Our target is a nuclear transport factor 2 family protein from an Acidimicrobiia bacterium. The site we are looking at runs along one of its helices and spreads onto the neighbouring strands and loops.

Here is the target: MTTAERPITESRIREFFDACNAGDVDAIASFFTHDAVYYGSLGPDDDGTAYRGVDEVRAGMAAFLGNYRDAHYSDVSVHVLGDRGFATWTFSGVPPSGEPFRYRGVDILEFAGNLIKKKDAFRKERTEPTGR

And here is the starting minibinder, 75 residues long: QNPYAKISPDVSEDLARKLIEPNLDEIQYFIGKVPVSEELIDKAVEYWKENGGITAEELYELAMEYVEEKEREAQ

Co-folded model of the target and the binder:
Amino acid sequence: MTTAERPITESRIREFFDACNAGDVDAIASFFTHDAVYYGSLGPDDDGTAYRGVDEVRAGMAAFLGNYRDAHYSDVSVHVLGDRGFATWTFSGVPPSGEPFRYRGVDILEFAGNLIKKKDAFRKERTEPTGR
Amino acid sequence: QNPYAKISPDVSEDLARKLIEPNLDEIQYFIGKVPVSEELIDKAVEYWKENGGITAEELYELAMEYVEEKEREAQ
């Protein structure tokens, strides 16, 4: 049976965040379709920085997580409705500037079968992301 | 877990540039004064070529040097 015949589940999306928390770039990439797109929550364009195709998605996710020591998604809440869904979370880590931070965010998701076709990331902007 | 991932020297220059820019955006987000310009991106790509890649910590140091230079030029 093809991946298009297995619908996405909440449990599958939680496994994706587990792979992110493990820093397992190959596992992260395996959750995406070959033609997937990832829109970062920062970047110069209306959609942030766009990574198109699974190879760029892999590199973009790795680079994002690699900005931080102890990069971690917590409080993950996943909602799936057919081929669409979203996940809310708290992201935390230690950037090169030194002080630990955390912010809340959301991924708006589109699926093809049990794979992610689009991951559109948004962060709640903090006026002071570090330094309490 | 590696504390800061290296942008590999083995990717194309086009992909390296595409990875460098959003890493600079992350640095700007935390310190608030990095002008993420083509000049800074070019400096980071040059470093990436010359040094067999670039880490987020090295990119941070380049960005801070650039900011200091631009602040001096503006005074």

At the outset, the binder's first helix lies along the target helix that carries Glu56, Ala63 and Asn67, and also reaches target Leu42 and Arg123. The binder's opening loop and third helix meet a target loop around Pro96. Every structure and outcome you will see is a computed prediction about this interface, and none is a measurement. Each step makes one or two swaps in the best design so far, which we'll call the parent sequence.

## Step 1: Glu57 and Tyr60

We begin with Glu57 to Asp and Tyr60 to Leu. Computed against the parent sequence, the pair is flat for binding. Both sit in the binder's third helix. Tyr60 rests against target Pro96 and Ser97, and leucine keeps only the proline, while binder Asp57 and Ala56 now settle against that proline too. The gains may offset the loss. We keep the parent.

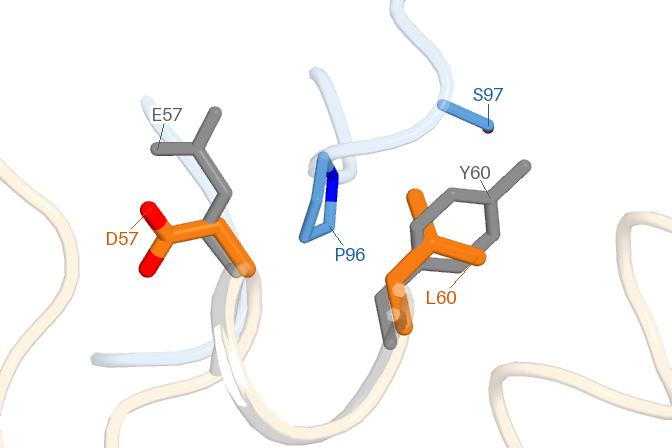
Tyr60 to Leu and Glu57 to Asp beside target Pro96 and Ser97, with old side chains gray, new ones orange and target residues blue. The close-ups each come from a single predicted structure, whose polar contacts are dashed; only those that persist from model to model count as bonds in the text.

## Step 2: Asp25

With Asp25 to Met in place, the target is predicted to be engaged better than by the parent sequence. In the binder's first helix, aspartate holds a charge against the greasy side chain of target Leu42. Methionine keeps that contact and extends to target Gly43. A flexible, nonpolar side chain probably suits this patch because it sheds water more cheaply than a carboxylate does. We carry Met25 forward.

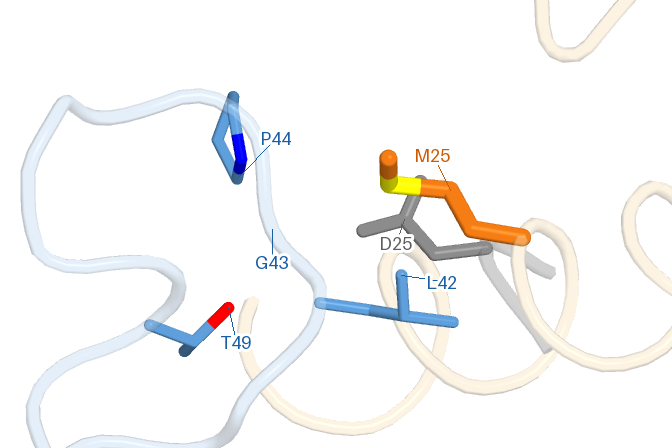
Asp25 to Met, with target Leu42, Gly43, Pro44 and Thr49.

## Step 3: Glu21 and Ile31

Next come Glu21 to Gln and Ile31 to Val, and we expect tighter binding than the parent's. In the first helix, glutamine lies against target Pro44 as glutamate did, minus the charge. Val31, in the following loop, just grazes target Glu128, and binder Asn23 gains a hydrogen bond to the backbone of target Ala63. These modest shifts don't tell us which swap helps. Both join the parent sequence.

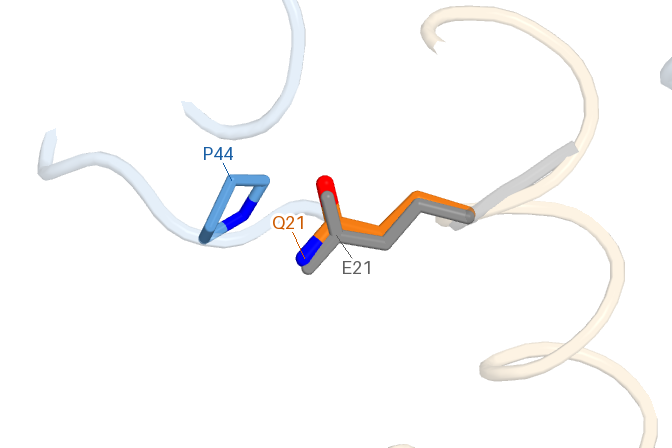
Glu21 to Gln next to target Pro44.

## Step 4: Ala5 and Val31

Against the parent sequence, Ala5 to Ile with Val31 to Ile is predicted to lose heavily on binding. In the opening loop, Ile5 makes closer contact with target Gly66, including a hydrogen bond between backbones. Binder residue 31 trades a faint touch on target Glu128 for one on Ser97, and binder Asn23 loses its bond to target Ala63. The contacts don't explain so large a drop. We keep neither swap.

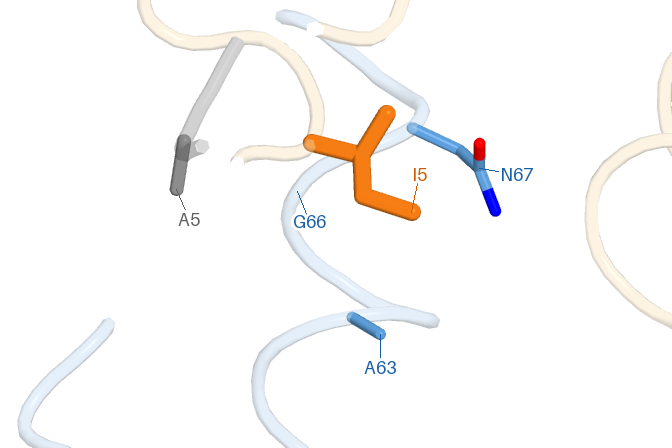
Ala5 to Ile near target Ala63, Gly66 and Asn67.

## Step 5: Pro22 and Val31

Now take Pro22 to Gly and Val31 to Ala; the modelled binder binds the target more readily. Yet contacts mostly disappear. Glycine, in the first helix, gives up proline's contact with target Thr49, and binder Gln21 leaves target Pro44. Binder Asn23 loses its bond to target Ala63, Tyr29 replaces Glu26 against target Leu42, and Ala31 only brushes target Ser97. Proline has no backbone NH to donate within a helix, so removing it may let the helix settle, but we cannot separate the two swaps. Both go forward.

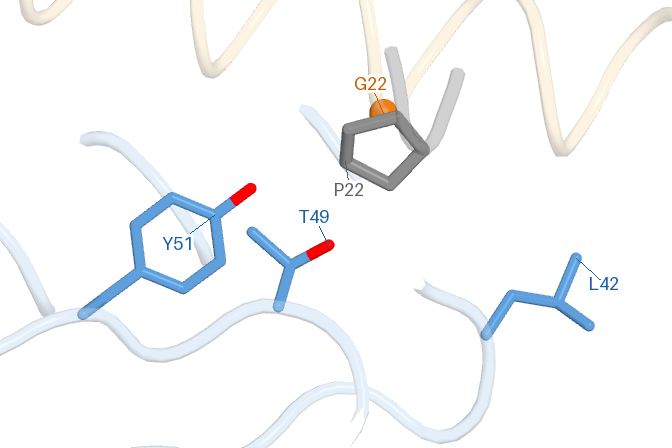
Pro22 to Gly, with target Leu42, Thr49 and Tyr51.

## Step 6: Asn23

Asn23 to Asp, computed against the parent sequence, comes out negative for binding. This first-helix asparagine nestles against target Ala63 and Asn67 and hydrogen bonds to the latter. Aspartate keeps the bond but loses the close fit, and new contacts from binder Gln21 and Tyr29 don't make up the difference. Since the two side chains are nearly the same size, the likely cost is a charge placed against neutral partners. Asn23 stays.

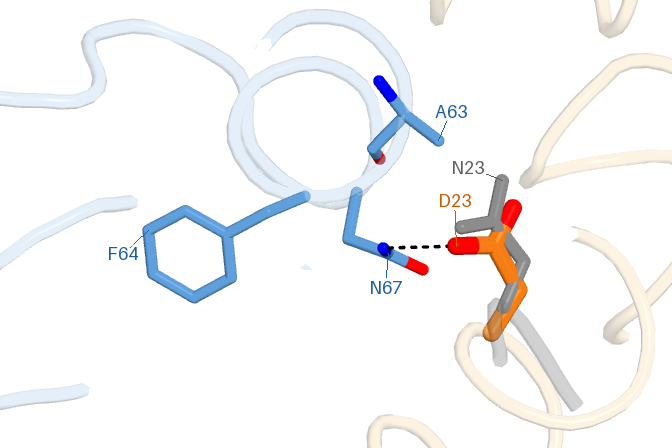
Asn23 to Asp facing target Ala63, Phe64 and Asn67.

## Step 7: Leu15 and Phe30

With Leu15 to Asn and Phe30 to Met in place, predicted engagement is far worse than the parent's. These lie toward opposite ends of the first helix. Leu15 leans on target Tyr51 and Glu56, whereas asparagine scarcely reaches the target. Methionine keeps all of phenylalanine's partners, target Tyr68, Pro95 and Phe101. That makes the lost leucine the likelier cause, though the pair cannot prove it. Both swaps are dropped.

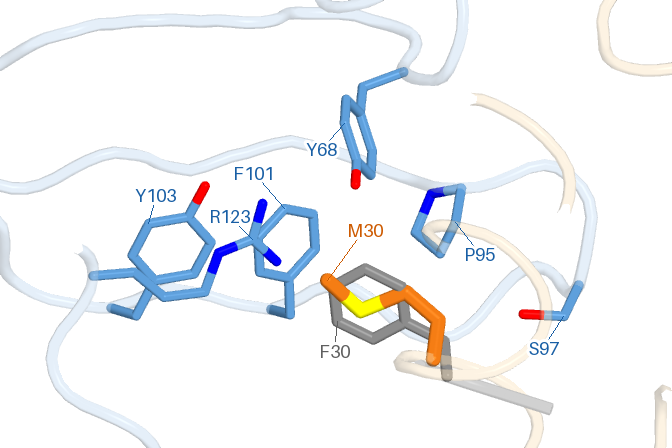
Phe30 to Met among target Tyr68, Pro95, Phe101 and Arg123.

## Step 8: Glu26 and Phe30

Consider Glu26 to Ser with Phe30 to Val, which we expect to bind more loosely than the parent sequence. From the first helix, Glu26 forms a salt bridge with target Arg123 and a hydrogen bond with Tyr68, and lies against Phe64. The much shorter serine manages only a hydrogen bond to target Asn67. Valine keeps target Pro95 and Phe101 but also lets go of Tyr68. Either shortening could contribute, and the parent stands.

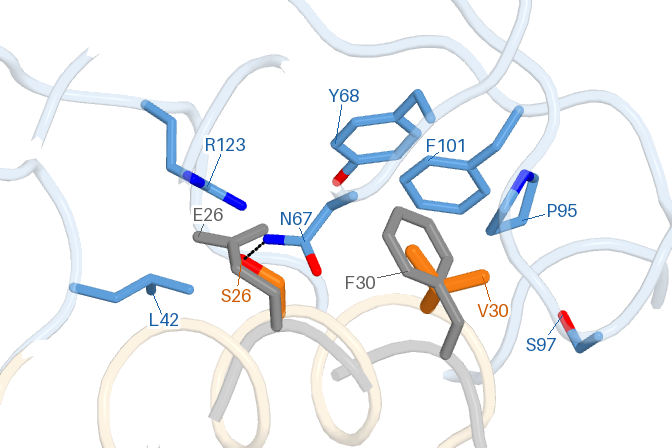
Glu26 to Ser and Phe30 to Val, with target Asn67, Tyr68, Pro95, Phe101 and Arg123.

## Step 9: Gln1 and Asn23

Against the parent sequence, Gln1 to Asn with Asn23 to Trp loses by a wide margin on predicted binding. At the binder's tip, the shorter asparagine nearly loses touch with target Asp70. Tryptophan still lies against target Ala63 and Asn67, but its hydrogen bond goes to the Ala63 backbone instead of Asn67. Binder Tyr4 also slips off target Pro96. Plausibly the big ring crowds the meeting of the two helices, although neither swap is isolated. We keep neither.

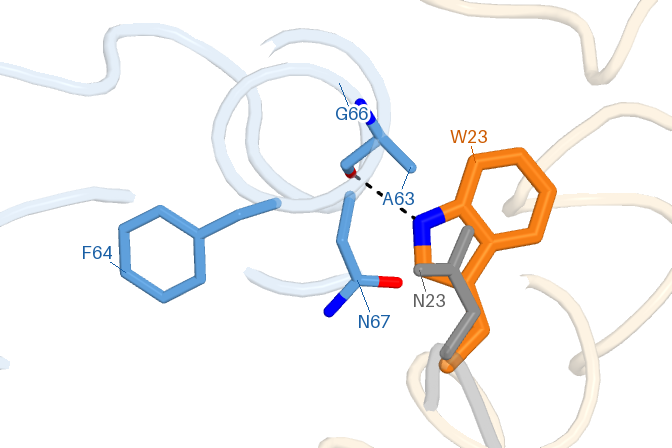
Asn23 to Trp beside target Ala63, Phe64, Gly66 and Asn67.

## Step 10: Glu26

Now swap Glu26 to Met; the binder is predicted to bind far less readily. Methionine fills the space, touching target Leu42, Phe64, Asn67 and Arg123, but the salt bridge to Arg123 and the hydrogen bond to Tyr68 are gone. Binder Met25 also loses target Leu42. Serine lacked the same two bonds, so we can infer that this spot needs the carboxylate, even though acid to methionine helped just one residue away. Glu26 remains.

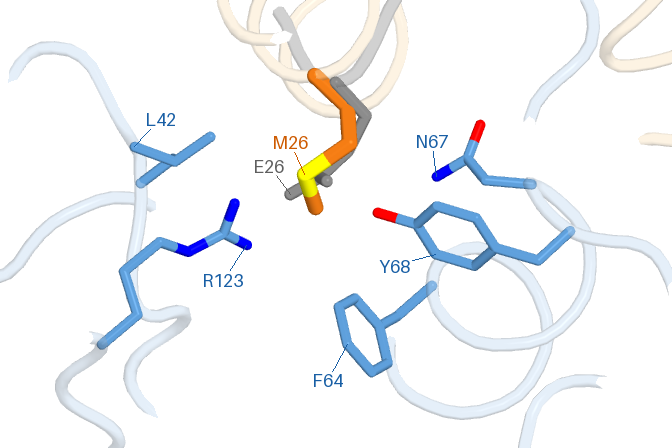
Glu26 to Met amid target Leu42, Phe64, Asn67, Tyr68 and Arg123.

## Step 11: Met25 and Phe30

We compute Met25 to Tyr with Phe30 to Ile against the parent sequence, and binding comes out about level. Tyrosine covers target Leu42 and Gly43 and adds Pro44, while isoleucine keeps target Tyr68, Pro95 and Phe101. Elsewhere the first helix gains some contacts, and binder Ala56 leaves target Asn67. Both positions seem to accept other largely hydrophobic side chains, unless opposing effects cancel. The parent is unchanged.

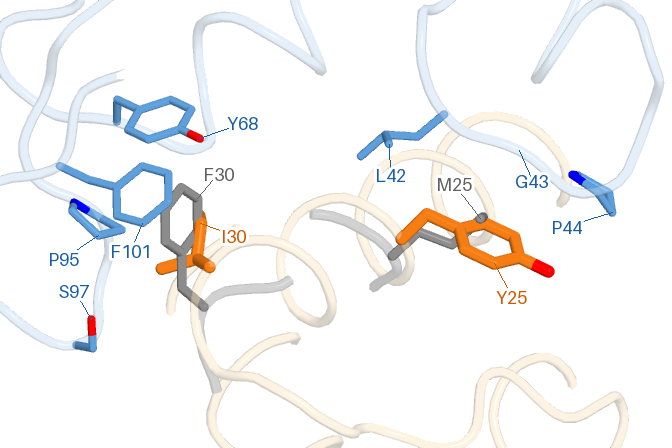
Met25 to Tyr and Phe30 to Ile, with target Leu42, Pro44, Tyr68, Pro95 and Phe101.

## Step 12: Ala56

With Ala56 to Tyr in place, the model engages the target far worse than the parent sequence does. This third-helix alanine sits against target Asn67. Tyrosine keeps that contact and adds target Pro96, so the contacts alone offer no explanation. Perhaps there is room here for a methyl group, and a ring fits only with strain. We keep alanine.

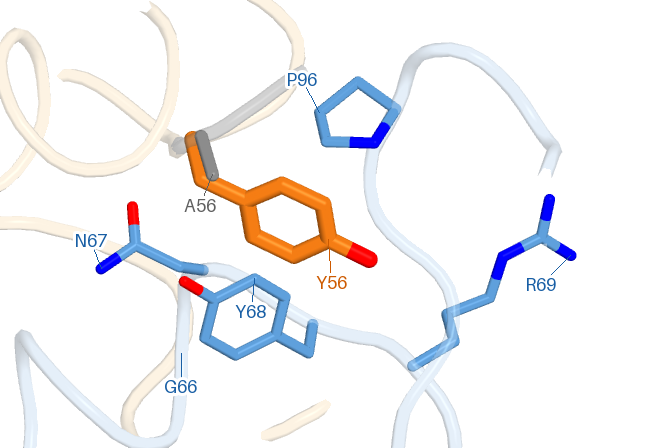
Ala56 to Tyr near target Gly66, Asn67, Tyr68, Arg69 and Pro96.

## Step 13: Lys18

Next is Lys18 to Gln, expected to be a looser binder than the parent sequence. Like the first-helix lysine it replaces, glutamine lies along target Thr49 and Tyr51 and hydrogen bonds to the backbone of Ala50. What it cannot make is the salt bridge to target Glu56. Other contacts shift too, with binder Tyr4 leaving target Tyr68, but the missing charge pair is the simplest reading. Lys18 stays.

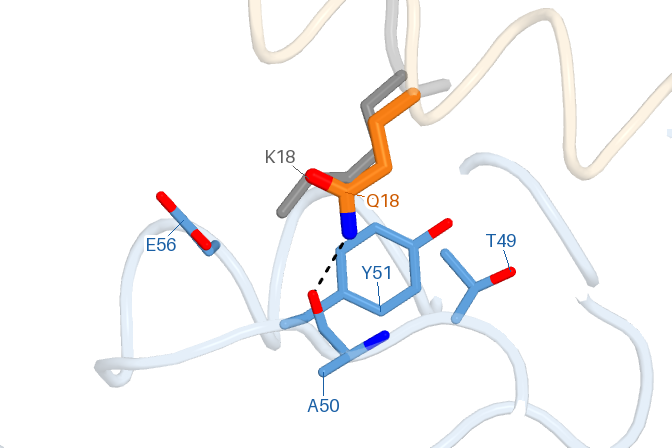
Lys18 to Gln, with target Thr49, Ala50, Tyr51 and Glu56.

## Step 14: Phe30

Against the parent sequence, Phe30 to Val on its own likely ties on predicted binding. Valine here reaches target Tyr68, Pro95 and Phe101, just as the ring does. Binder Glu26 loses some contact with Tyr68, while binder Tyr29 picks up target Phe101, Lys124 and Arg126, perhaps compensating for the smaller neighbour. This points to Glu26 to Ser as the main cost in step 8. The parent keeps Phe30.

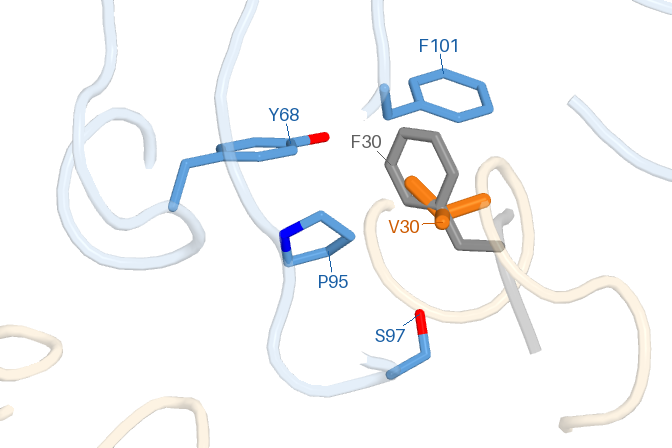
Phe30 to Val beside target Tyr68, Pro95, Ser97 and Phe101.

## Step 15: Phe30 and Ala56

Take Phe30 to Leu with Ala56 to Ser; the modelled binder now binds less readily. Leucine holds the same target partners as phenylalanine. Serine adds hydrogen bonds to target Asn67 and the backbone of Gly66, but a hydroxyl must give up water to make such bonds, so they need not pay. Given the tolerance at binder position 30 and the result with Tyr56, serine is the likelier cause, though unproven. Neither swap is kept.

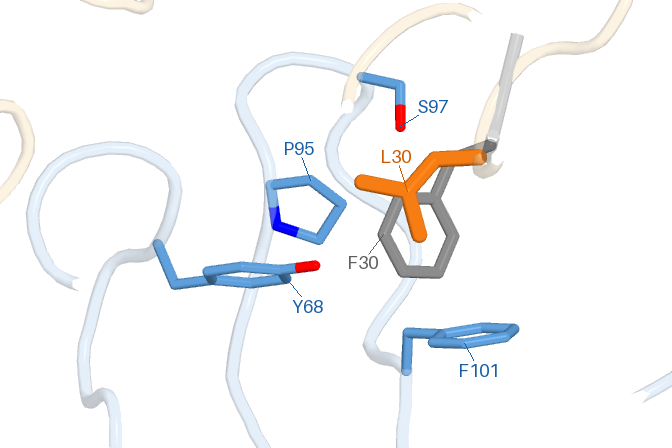
Phe30 to Leu, with target Tyr68, Pro95, Ser97 and Phe101.

## Step 16: Tyr4

Computed against the parent sequence, Tyr4 to Leu is roughly flat for binding. From the opening loop, tyrosine touches target Asn67, Tyr68, Arg69, Pro95 and Pro96, and hydrogen bonds to the backbone of Val94 and Pro95. Leucine merely skims Arg69. Binder Asn23 regains its bond to target Ala63, but the contacts don't explain why so much is lost so cheaply. Tyr4 stays.

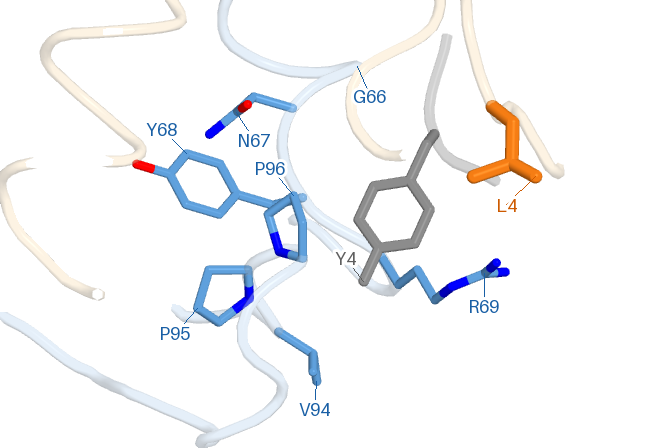
Tyr4 to Leu among target Asn67, Tyr68, Arg69, Val94, Pro95 and Pro96.

## What the target asks for

The best design is the one from step 5, and its predicted binding is far better than the start's, with a confidently modelled interface. It carries Glu21 to Gln, Pro22 to Gly, Asp25 to Met and Ile31 to Ala.

Here is its sequence: QNPYAKISPDVSEDLARKLIQGNLMEIQYFAGKVPVSEELIDKAVEYWKENGGITAEELYELAMEYVEEKEREAQ

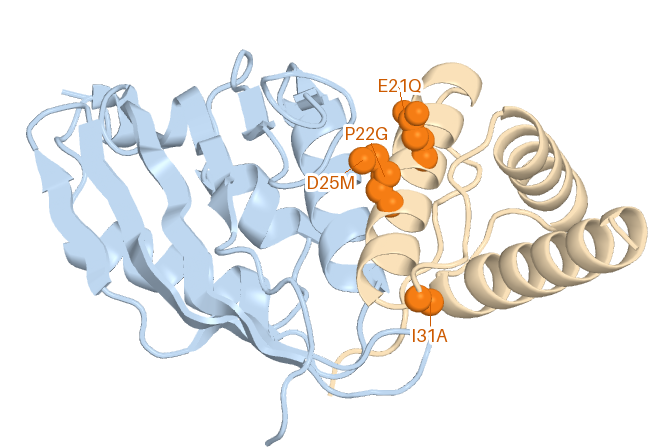
The whole final complex, with the target pale blue, the binder pale orange and side chains that differ from the start as orange spheres.

The predictions favor an interface carried by the binder's first helix, with two charge pairs: binder Glu26 with target Arg123, and binder Lys18 with target Glu56. Around these they favor hydrophobic cover: methionine or perhaps tyrosine at 25 over target Leu42, probably leucine at 15 against target Tyr51, and a nonpolar residue at 30, where valine does about as well as phenylalanine. Facing target Asn67, they prefer neutral asparagine at 23 and small alanine at 56. Binder Gln21, Gly22 and Ala31 are favored as parts of paired swaps, while Tyr4 and Tyr60 appear replaceable.

The predictions argue against removing either salt bridge, placing aspartate at binder position 23 or 25, and putting a large ring at 56 or, probably, at 23.